# Fitting a nanobody to a charged surface on HisH

A surface that mixes acids, bases and small hydrophobic side chains poses a chemical problem: a binder must cover the nonpolar parts while compensating the polar groups it takes away from water. Our site is such a surface, a helix and nearby loops on HisH, a subunit of imidazole glycerol phosphate synthase from Methanopyri.

Target: MAVVEYGVGNLNSIYRAIKTVGHEPVITDDPEQVRAADAVVLPGVGHFGAAAERLKERGLDDAVLDGVGTVPVLGICLGMQLLMEESMEAPGVEGLGVFEGTCVRLPEGVKVPHMGWNEVRFECKLFEEFDGEMFYFVHSYRVSPENSKIVLGTTEYGEEFPSVIGDEKRRVYGTQFHPEKSGPIGLSLLEKVLEEG

Starting nanobody: QVQLVESGGGLVQSGDSLRLSCTASGRTRYIYVYGWYRQAPGKRRELVADIWNDGRTDYADSVKGRFTISRDNTKDTVYLQMNSLKPEDTAVYYCNAEDARGGREYWGKGTQVTVSS

Predicted complex (target, then binder):
């Protein structure tokens, strides 16, 4: 399975998390290794615009899209946001477009970034065992999908926002939280996506 | 952006075979599944068979063992081989494609299959 490297984020935590749940990760910026993988993890922190441009420069955008429908694809934090068409963080820059919609900044009246542990409410069978569990968040933007059908979990922080998105048919999922930094329950969710997603 | 054109329909007798073709054109790069659907007069459109970009196939129970879906990626063409046709198979058959980006669906205009006793 491939952990996509495009010059952002700390990949050690996700690498170790994948090994802990019994898989052999490859950190790679080679599109052909991504295409050959039996699962794809798109991690990241940082700026949407820079990340989207780096993915495109390496052809990794196409390589990730080629896995949709074939293998599990998981976007984490910024990687989740990159699954959208665009973001208000970087007007005019296109994301992967797996899901229609944009990303918007967290609302006025709360501390930004949202940093710390918070509850996720799941409304899907795949993740029902995780309903109400706590996960670790660190973000300033959140996805705003055009279609609520892709919302698999929500979190309250000044407003209710999608903290998990996905489409089981296309085998693609996104988490705003970091499952690799969310203790045993986070590792269990990561394993579920990679094995059953 | 993606156009689907069906062909191969016609009038046949019970027990005969037909082969439907669907040719895709346009931005087909990210199509991850093609499907055949059918709609009989007064009935809902129903899935007959689909084929995924990894070669996986699924069939409706009513056609298992009689119909075979296949794909020629070099021509962006999907086929439905229909054997042992029955009057109940009479319908307009539609090609469908779904795009990994946005999950968008595309439909052909359909081709008539009529199976007489």
């Amino acid at each position: 399975m491939a952990v996509v490297e495009y010059g952002v984020g700390n990949l050690n935590s996700i690498y170790r998390a994948i090994k802990t749940v019994g898989h052999e990760p490859v950190i790679t910026d080679d599109p052909e290794q991504v295409r050959a993988a039996d699962a794809v993890v798109l991690p990241g922190v940082g700026h949407f615009g820079a990340a989207a441009e780096r993915l495109k420069e390496r052809g990794l955008d196409d390589a990730v899209l080629d896995g949709v429908g074939t293998v599990p694809v998981l976007g984490i934090c910024l990687g989740m946001q990159l699954l959208m068409e665009e973001s208000m963080e970087a007007p005019g820059v296109e994301g992967l477009g797996v899901f229609e919609g944009t990303c918007v900044r967290l609302p006025e009246g709360v501390k930004v970034p949202h940093m710390g542990w918070n509850e996720v409410r799941f409304e899907c069978k795949l993740f029902e065992e995780f309903d109400g569990e706590m996960f670790y968040f660190v973000h300033s933007y959140r996805v705003s999908p055009e279609n609520s059908k892709i919302v698999l979990g929500t979190t309250e922080y000044g407003e209710e926002f999608p903290s998990v998105i996905g489409d089981e048919k296309r085998r693609v999922y996104g988490t705003q939280f970091h499952p690799e930094k969310s203790g045993p329950i986070g590792l269990s969710l990561l394993e579920k996506v990679l094995e059953e997603g | 952006q993606v156009q689907l054109v069906e062909s191969g329909g016609g009038l046949v007798q019970s027990g005969d075979s037909l082969r439907l073709s669907c040719t895709a054109s346009g931005r087909t790069r990210y199509i991850y599944v093609y499907g055949w659907y059918r709609q009989a007069p007064g009935k809902r459109r129903e899935l007959v068979a689909d084929i995924w970009n990894d070669g996986r196939t699924d069939y409706a129970d009513s056609v298992k063992g009689r119909f075979t879906i296949s794909r020629d990626n070099t021509k962006d063409t999907v086929y439905l081989q229909m054997n042992s046709l029955k009057p109940e198979d009479t319908a307009v058959y539609y090609c469908n494609a779904e795009d990994a980006r946005g999950g968008r669906e595309y439909w052909g205009k359909g081709t008539q299959v009529t199976v007489s006793s």

Each chain is numbered sequentially, without an antibody numbering scheme. Every structure here, and every gain, loss or tie, is a computational estimate rather than a measurement. Each design is built on the best so far, called the working design, and compared with it. All substitutions are in the binder.

## The target's helix and adjoining loops

R to L at position 56 and R to L at position 101: a far worse binder, by prediction. The binder's R56, in CDR2, only grazes target G69, while its R101, in CDR3, rests on target L65 and G97 and hydrogen-bonds to the backbone of L96. Leucine cannot donate that side-chain bond, but the variant has no reliable modelled placement, so the cause remains open.

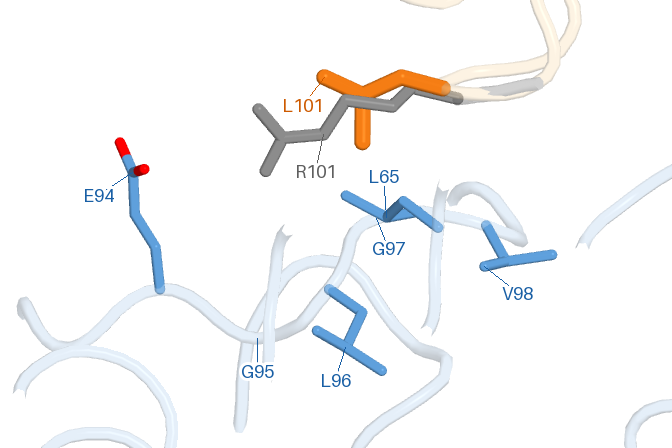
R to L at position 101 near target L65, L96 and G97, overlaid on the earlier pose, with the old side chain gray, the new one orange and target residues blue. Only one of the repeated predictions is pictured each time, with dashes for its possible hydrogen bonds; some don't hold up in repeat predictions, and the text doesn't count them.

As long as Y to W at position 30 and R to K at position 101 are included, the binder is expected to outbind the working design. In CDR1, tyrosine hydrogen-bonds to target D62 and touches L65; tryptophan gives up the bond and spreads over D62, L65 and D66. Lysine keeps the packing on target L65 and G97 without the bond to L96. Broader coverage of the helix may outweigh the lost bonds. Both substitutions are carried forward.

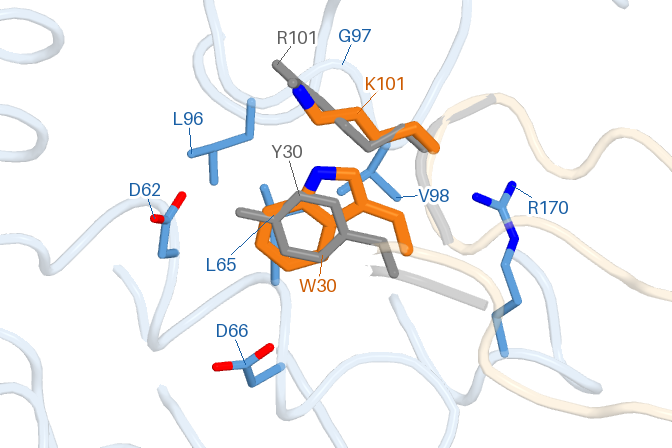
R to K at position 101 and Y to W at position 30, with target D62, L65, D66 and G97.

Predicted binding after W to Y at position 30 and A to V at position 100 is on par with that of the working design. Tyrosine recovers its bond to target D62 but leaves D66. Valine, like alanine, touches target V68 and bonds through its backbone to R170, and it also reaches L65. Binder R29 gains a salt bridge with target D62, while binder K101 leaves L65. These trades may cancel, and neither substitution is kept.

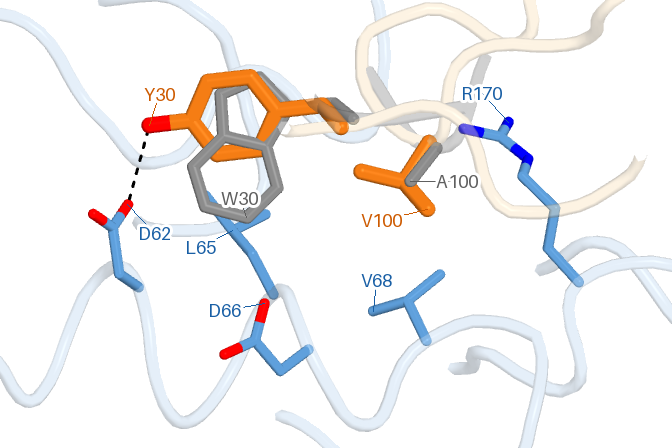
A to V at position 100 and W to Y at position 30, with target D62, L65, V68 and R170.

## CDR3 and its surroundings

With E to R at position 98, A to P at position 100 and G to V at position 102, the modelled hold on the target loosens greatly. No dependable pose emerges, and each change is chemically suspect. Arginine reverses the charge that pairs with target K169. Proline restricts the backbone that bonds to target R170. Valine adds bulk where the binder's glycine bonds backbone to backbone with target G97 and V98.

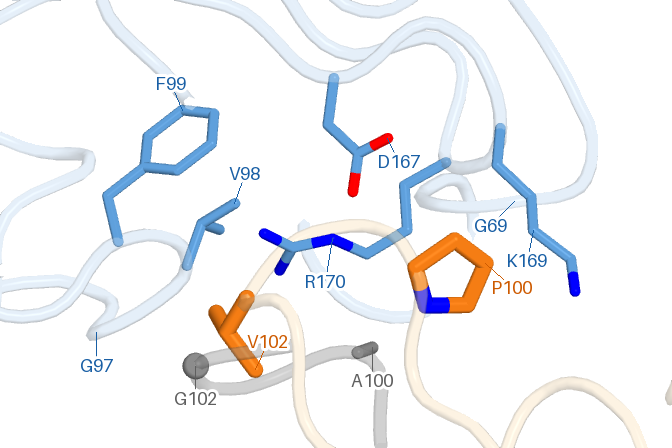
G to V at position 102 and A to P at position 100, overlaid on the earlier pose near target G97, V98 and R170.

E to D at position 98 and G to I at position 103: a much worse predicted binder. Aspartate retains the charge facing target K169 but has less reach. Binder G103 only brushes target V98 and R170, yet glycine permits turns that branched isoleucine resists. Without a trustworthy pose, either explanation is conjecture.

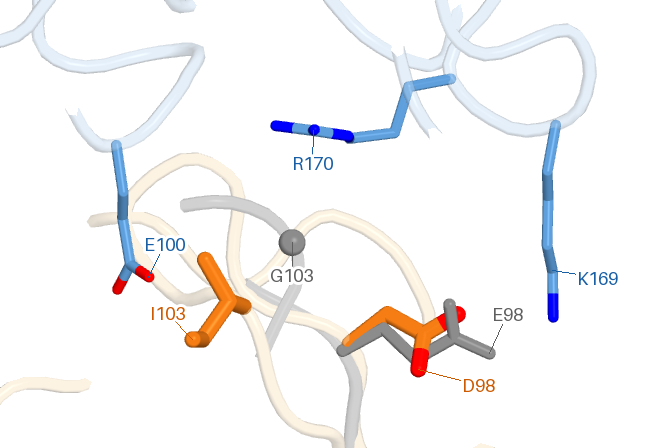
G to I at position 103 and E to D at position 98, overlaid on the earlier pose near target E100, K169 and R170.

When T to I at position 28, W to Y at position 30 and K to R at position 101 are included, the binder is expected to underperform the working design. Neither residue at binder position 28 touches the target steadily. Tyrosine again trades packing on target D66 for a bond to D62, and arginine here holds G97 but loses L65. Reduced coverage of the helix is a plausible cause.

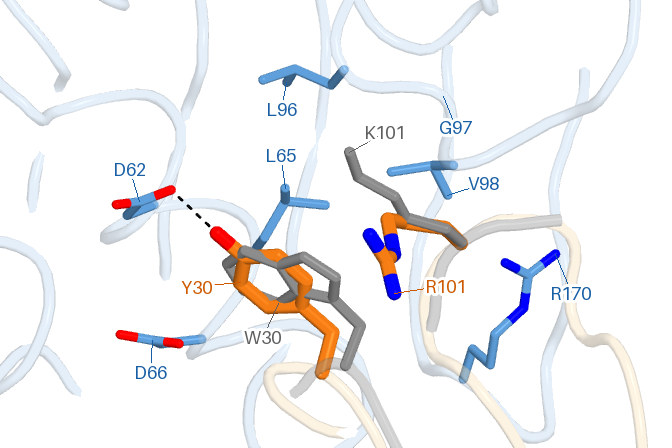
K to R at position 101 and W to Y at position 30, with target D62, L65, D66 and G97.

Computed binding after G to E at position 102 and R to D at position 104 is far worse than that of the working design. The binder's R104 forms a salt bridge with target E100, which aspartate would repel. Glutamate adds more negative charge, and bulk, where the backbones meet. Both are inferences, since the variant cannot be placed with confidence.

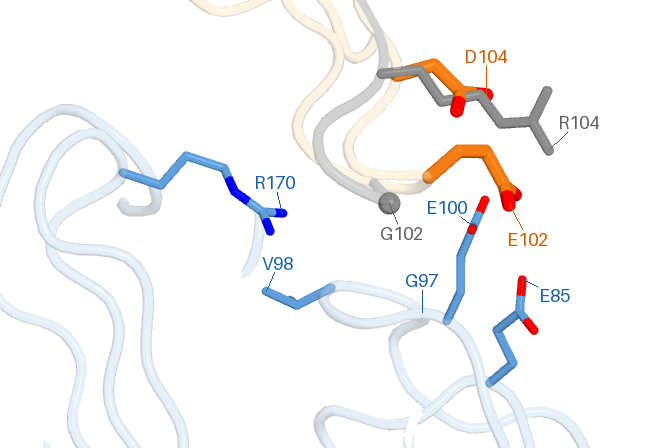
G to E at position 102 and R to D at position 104, overlaid on the earlier pose near target G97, V98 and E100.

With D to S at position 54, G to L at position 103 and R to F at position 104, the predicted hold loosens sharply, and the pose is uncertain. Serine shortens a side chain resting on target T70, leucine replaces a flexible glycine, and phenylalanine cannot form the salt bridge with target E100. Their effects cannot be separated.

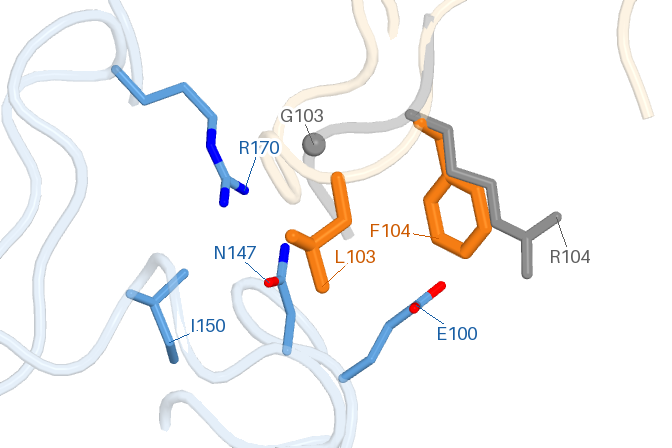
G to L at position 103 and R to F at position 104, overlaid on the earlier pose near target E100 and R170.

## CDR2, CDR1 and their neighbours

W to F at position 52 and A to V at position 100: a better binder, by prediction. Phenylalanine packs on target K169 as tryptophan did, and valine preserves the contacts with target V68 and R170. Binder Y32 now also packs on K169, and binder D50 forms a salt bridge with it, though binder K101 leaves target L65. The smaller ring may let its neighbours close around the lysine. Both substitutions join the working design.

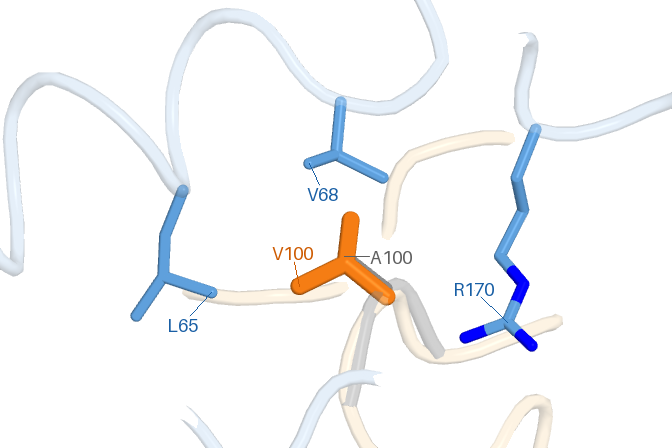
A to V at position 100, with target L65, V68 and R170.

Once R to Y at position 56 and G to I at position 102 are included, the binder is expected to fall far short of the working design. Binder R56 by now hydrogen-bonds to the backbone of target G69, while lying near the like charge of R171. Tyrosine would remove the repulsion but perhaps also the bond, and isoleucine may obstruct the backbone pairing with target G97 and V98. No credible pose is available to check.

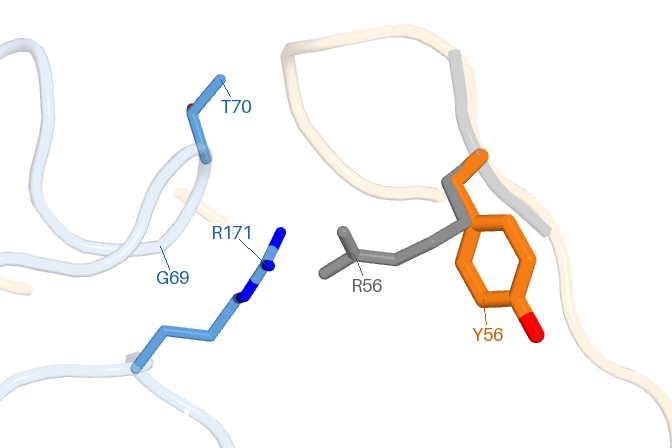
R to Y at position 56, overlaid on the earlier pose near target G69, T70 and R171.

Modelled binding after R to Q at position 56 and G to H at position 102 is much worse than that of the working design, again without a settled pose. Glutamine could in principle still donate a bond to target G69. Histidine differs chemically from the other residues tried at binder position 102, which suggests that size or backbone freedom matters there.

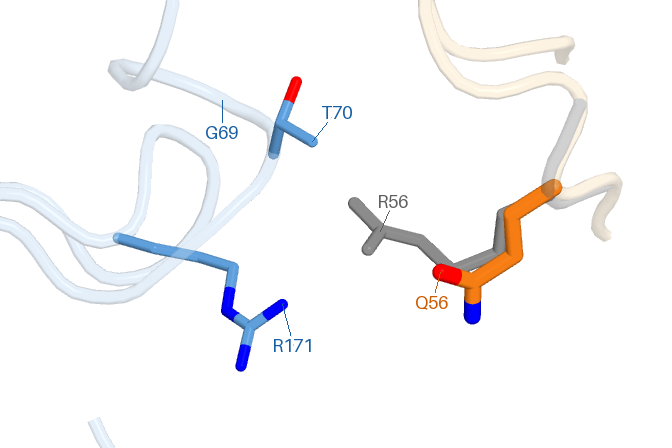
R to Q at position 56, overlaid on the earlier pose near target G69, T70 and R171.

With R to Y at position 29, Y to R at position 32 and G to I at position 102, the computed hold loosens drastically. Binder R29 sits near target R35 and pairs with D66, a salt bridge tyrosine cannot make. Binder Y32 lies on target G69, K169 and R170, where arginine would meet like charges. The variant has no convincing placement, and losing the glycine further confounds the result.

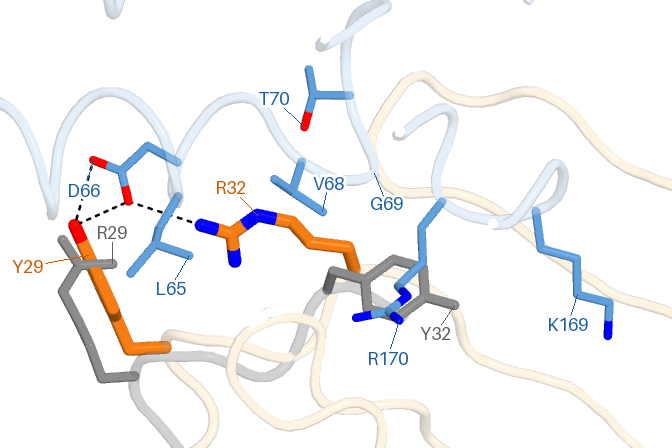
Y to R at position 32 and R to Y at position 29, with target D66, G69, K169 and R170.

W to G at position 30 and K to R at position 101: a far worse predicted binder. Glycine has no lasting contact where tryptophan covered target D62, L65 and D66. Arginine regains target L65 and the bond to L96, and binder V100 also reaches L65. However, binder D54 leaves target T70, binder E98 stops packing on K169, and binder R104 loses its salt bridge. The ring may steady the whole interface.

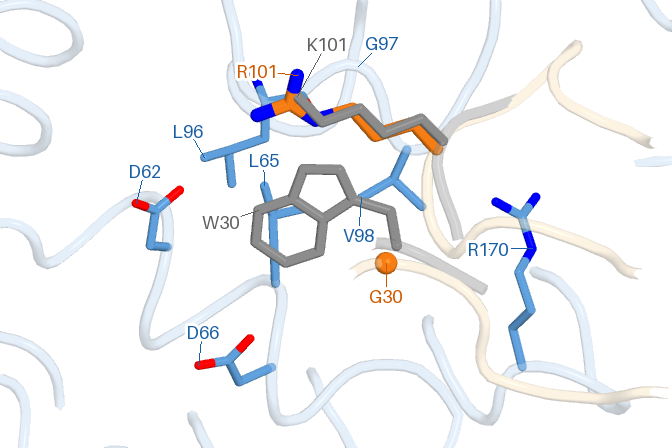
K to R at position 101 and W to G at position 30, with target D62, L65, D66 and L96.

As long as T to I at position 28, D to E at position 50 and D to N at position 54 are included, the binder is predicted to outbind the working design. Isoleucine makes no steady contact, glutamate keeps the salt bridge with target K169, and asparagine keeps the packing on T70. Binder R56 no longer sits close to target R171. That relief, or glutamate's longer reach, may help, but such similar contacts explain little. All three are carried forward.

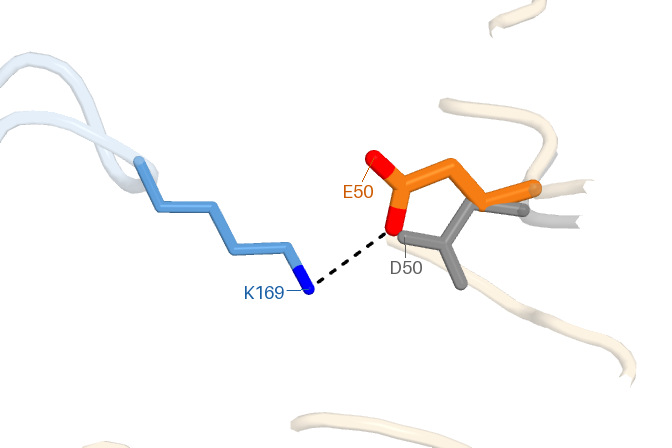
D to E at position 50, with target K169.

## The charged side chains of CDR3

Predicted binding after E to L at position 98 and K to M at position 101 is far worse than that of the working design. The nanobody adopts a different pose: leucine rests on target R16 and methionine on W117, where their predecessors met K169 and G97. Removing these charges may erase a preference for the original site.

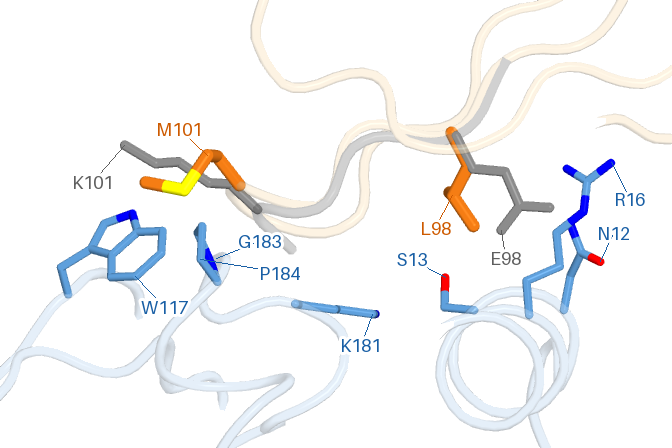
K to M at position 101 and E to L at position 98 near target R16 and W117, with the old binder overlaid on the new pose.

With E to D at position 98 and R to N at position 104, the modelled hold loosens greatly. Aspartate keeps the salt bridge with target K169 but no longer packs on it. Neutral asparagine scarcely reaches target E100, so that salt bridge goes. Binder K101 regains target L65, apparently too little to compensate. Length as well as charge may matter here.

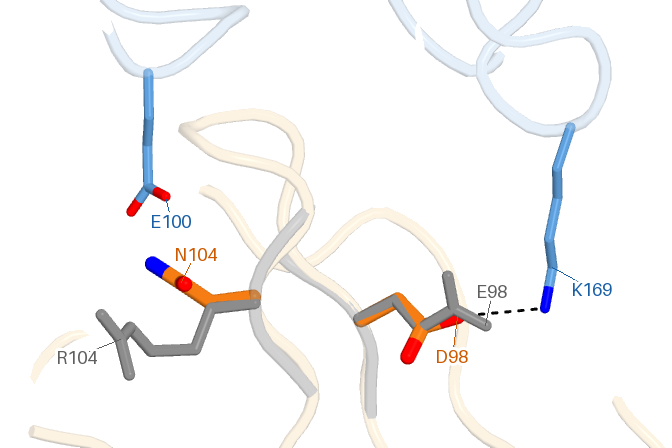
E to D at position 98 and R to N at position 104, with target E100 and K169.

## What the site asks of a binder

The best design overall carries I28, W30, E50, F52, N54, V100 and K101. It is predicted to bind far better than the starting nanobody, with a confidently modelled interface.

Final nanobody: QVQLVESGGGLVQSGDSLRLSCTASGRIRWIYVYGWYRQAPGKRRELVAEIFNNGRTDYADSVKGRFTISRDNTKDTVYLQMNSLKPEDTAVYYCNAEDVKGGREYWGKGTQVTVSS

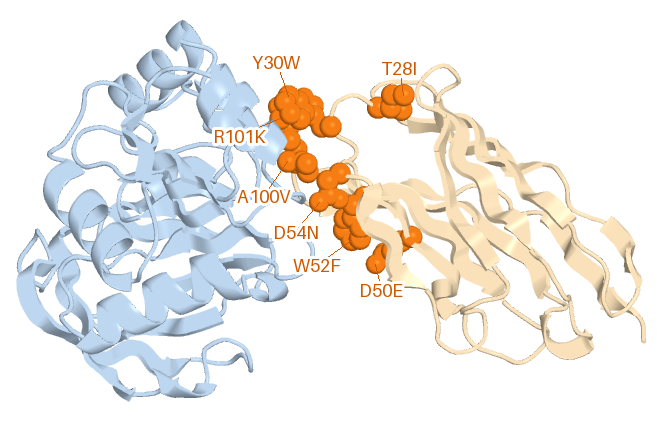
The final complex, with the target pale blue, the binder pale orange and side chains that differ from the start as orange spheres.

The predictions favor a broad aromatic at binder position 30, covering target D62, L65 and D66, with binder R29 pairing with D66. They favor surrounding target K169 with rings against its hydrocarbon stem and long acids for its charge, supplied by binder Y32, F52, E50 and E98. Binder N54 rests on target T70.

In the binder's CDR3, they favor a small hydrophobic residue at 100 against target V68, lysine at 101 against G97, glycine at 102 for backbone pairing, and arginine at 104 opposite target E100.

Avoid stripping the ring from binder position 30, adding bulk at 102 or 103, or shortening, neutralizing or reversing the charged side chains at 98 and 104. Every design that does so is predicted to bind far worse, although substitutions always come in groups, so each positional preference remains an inference.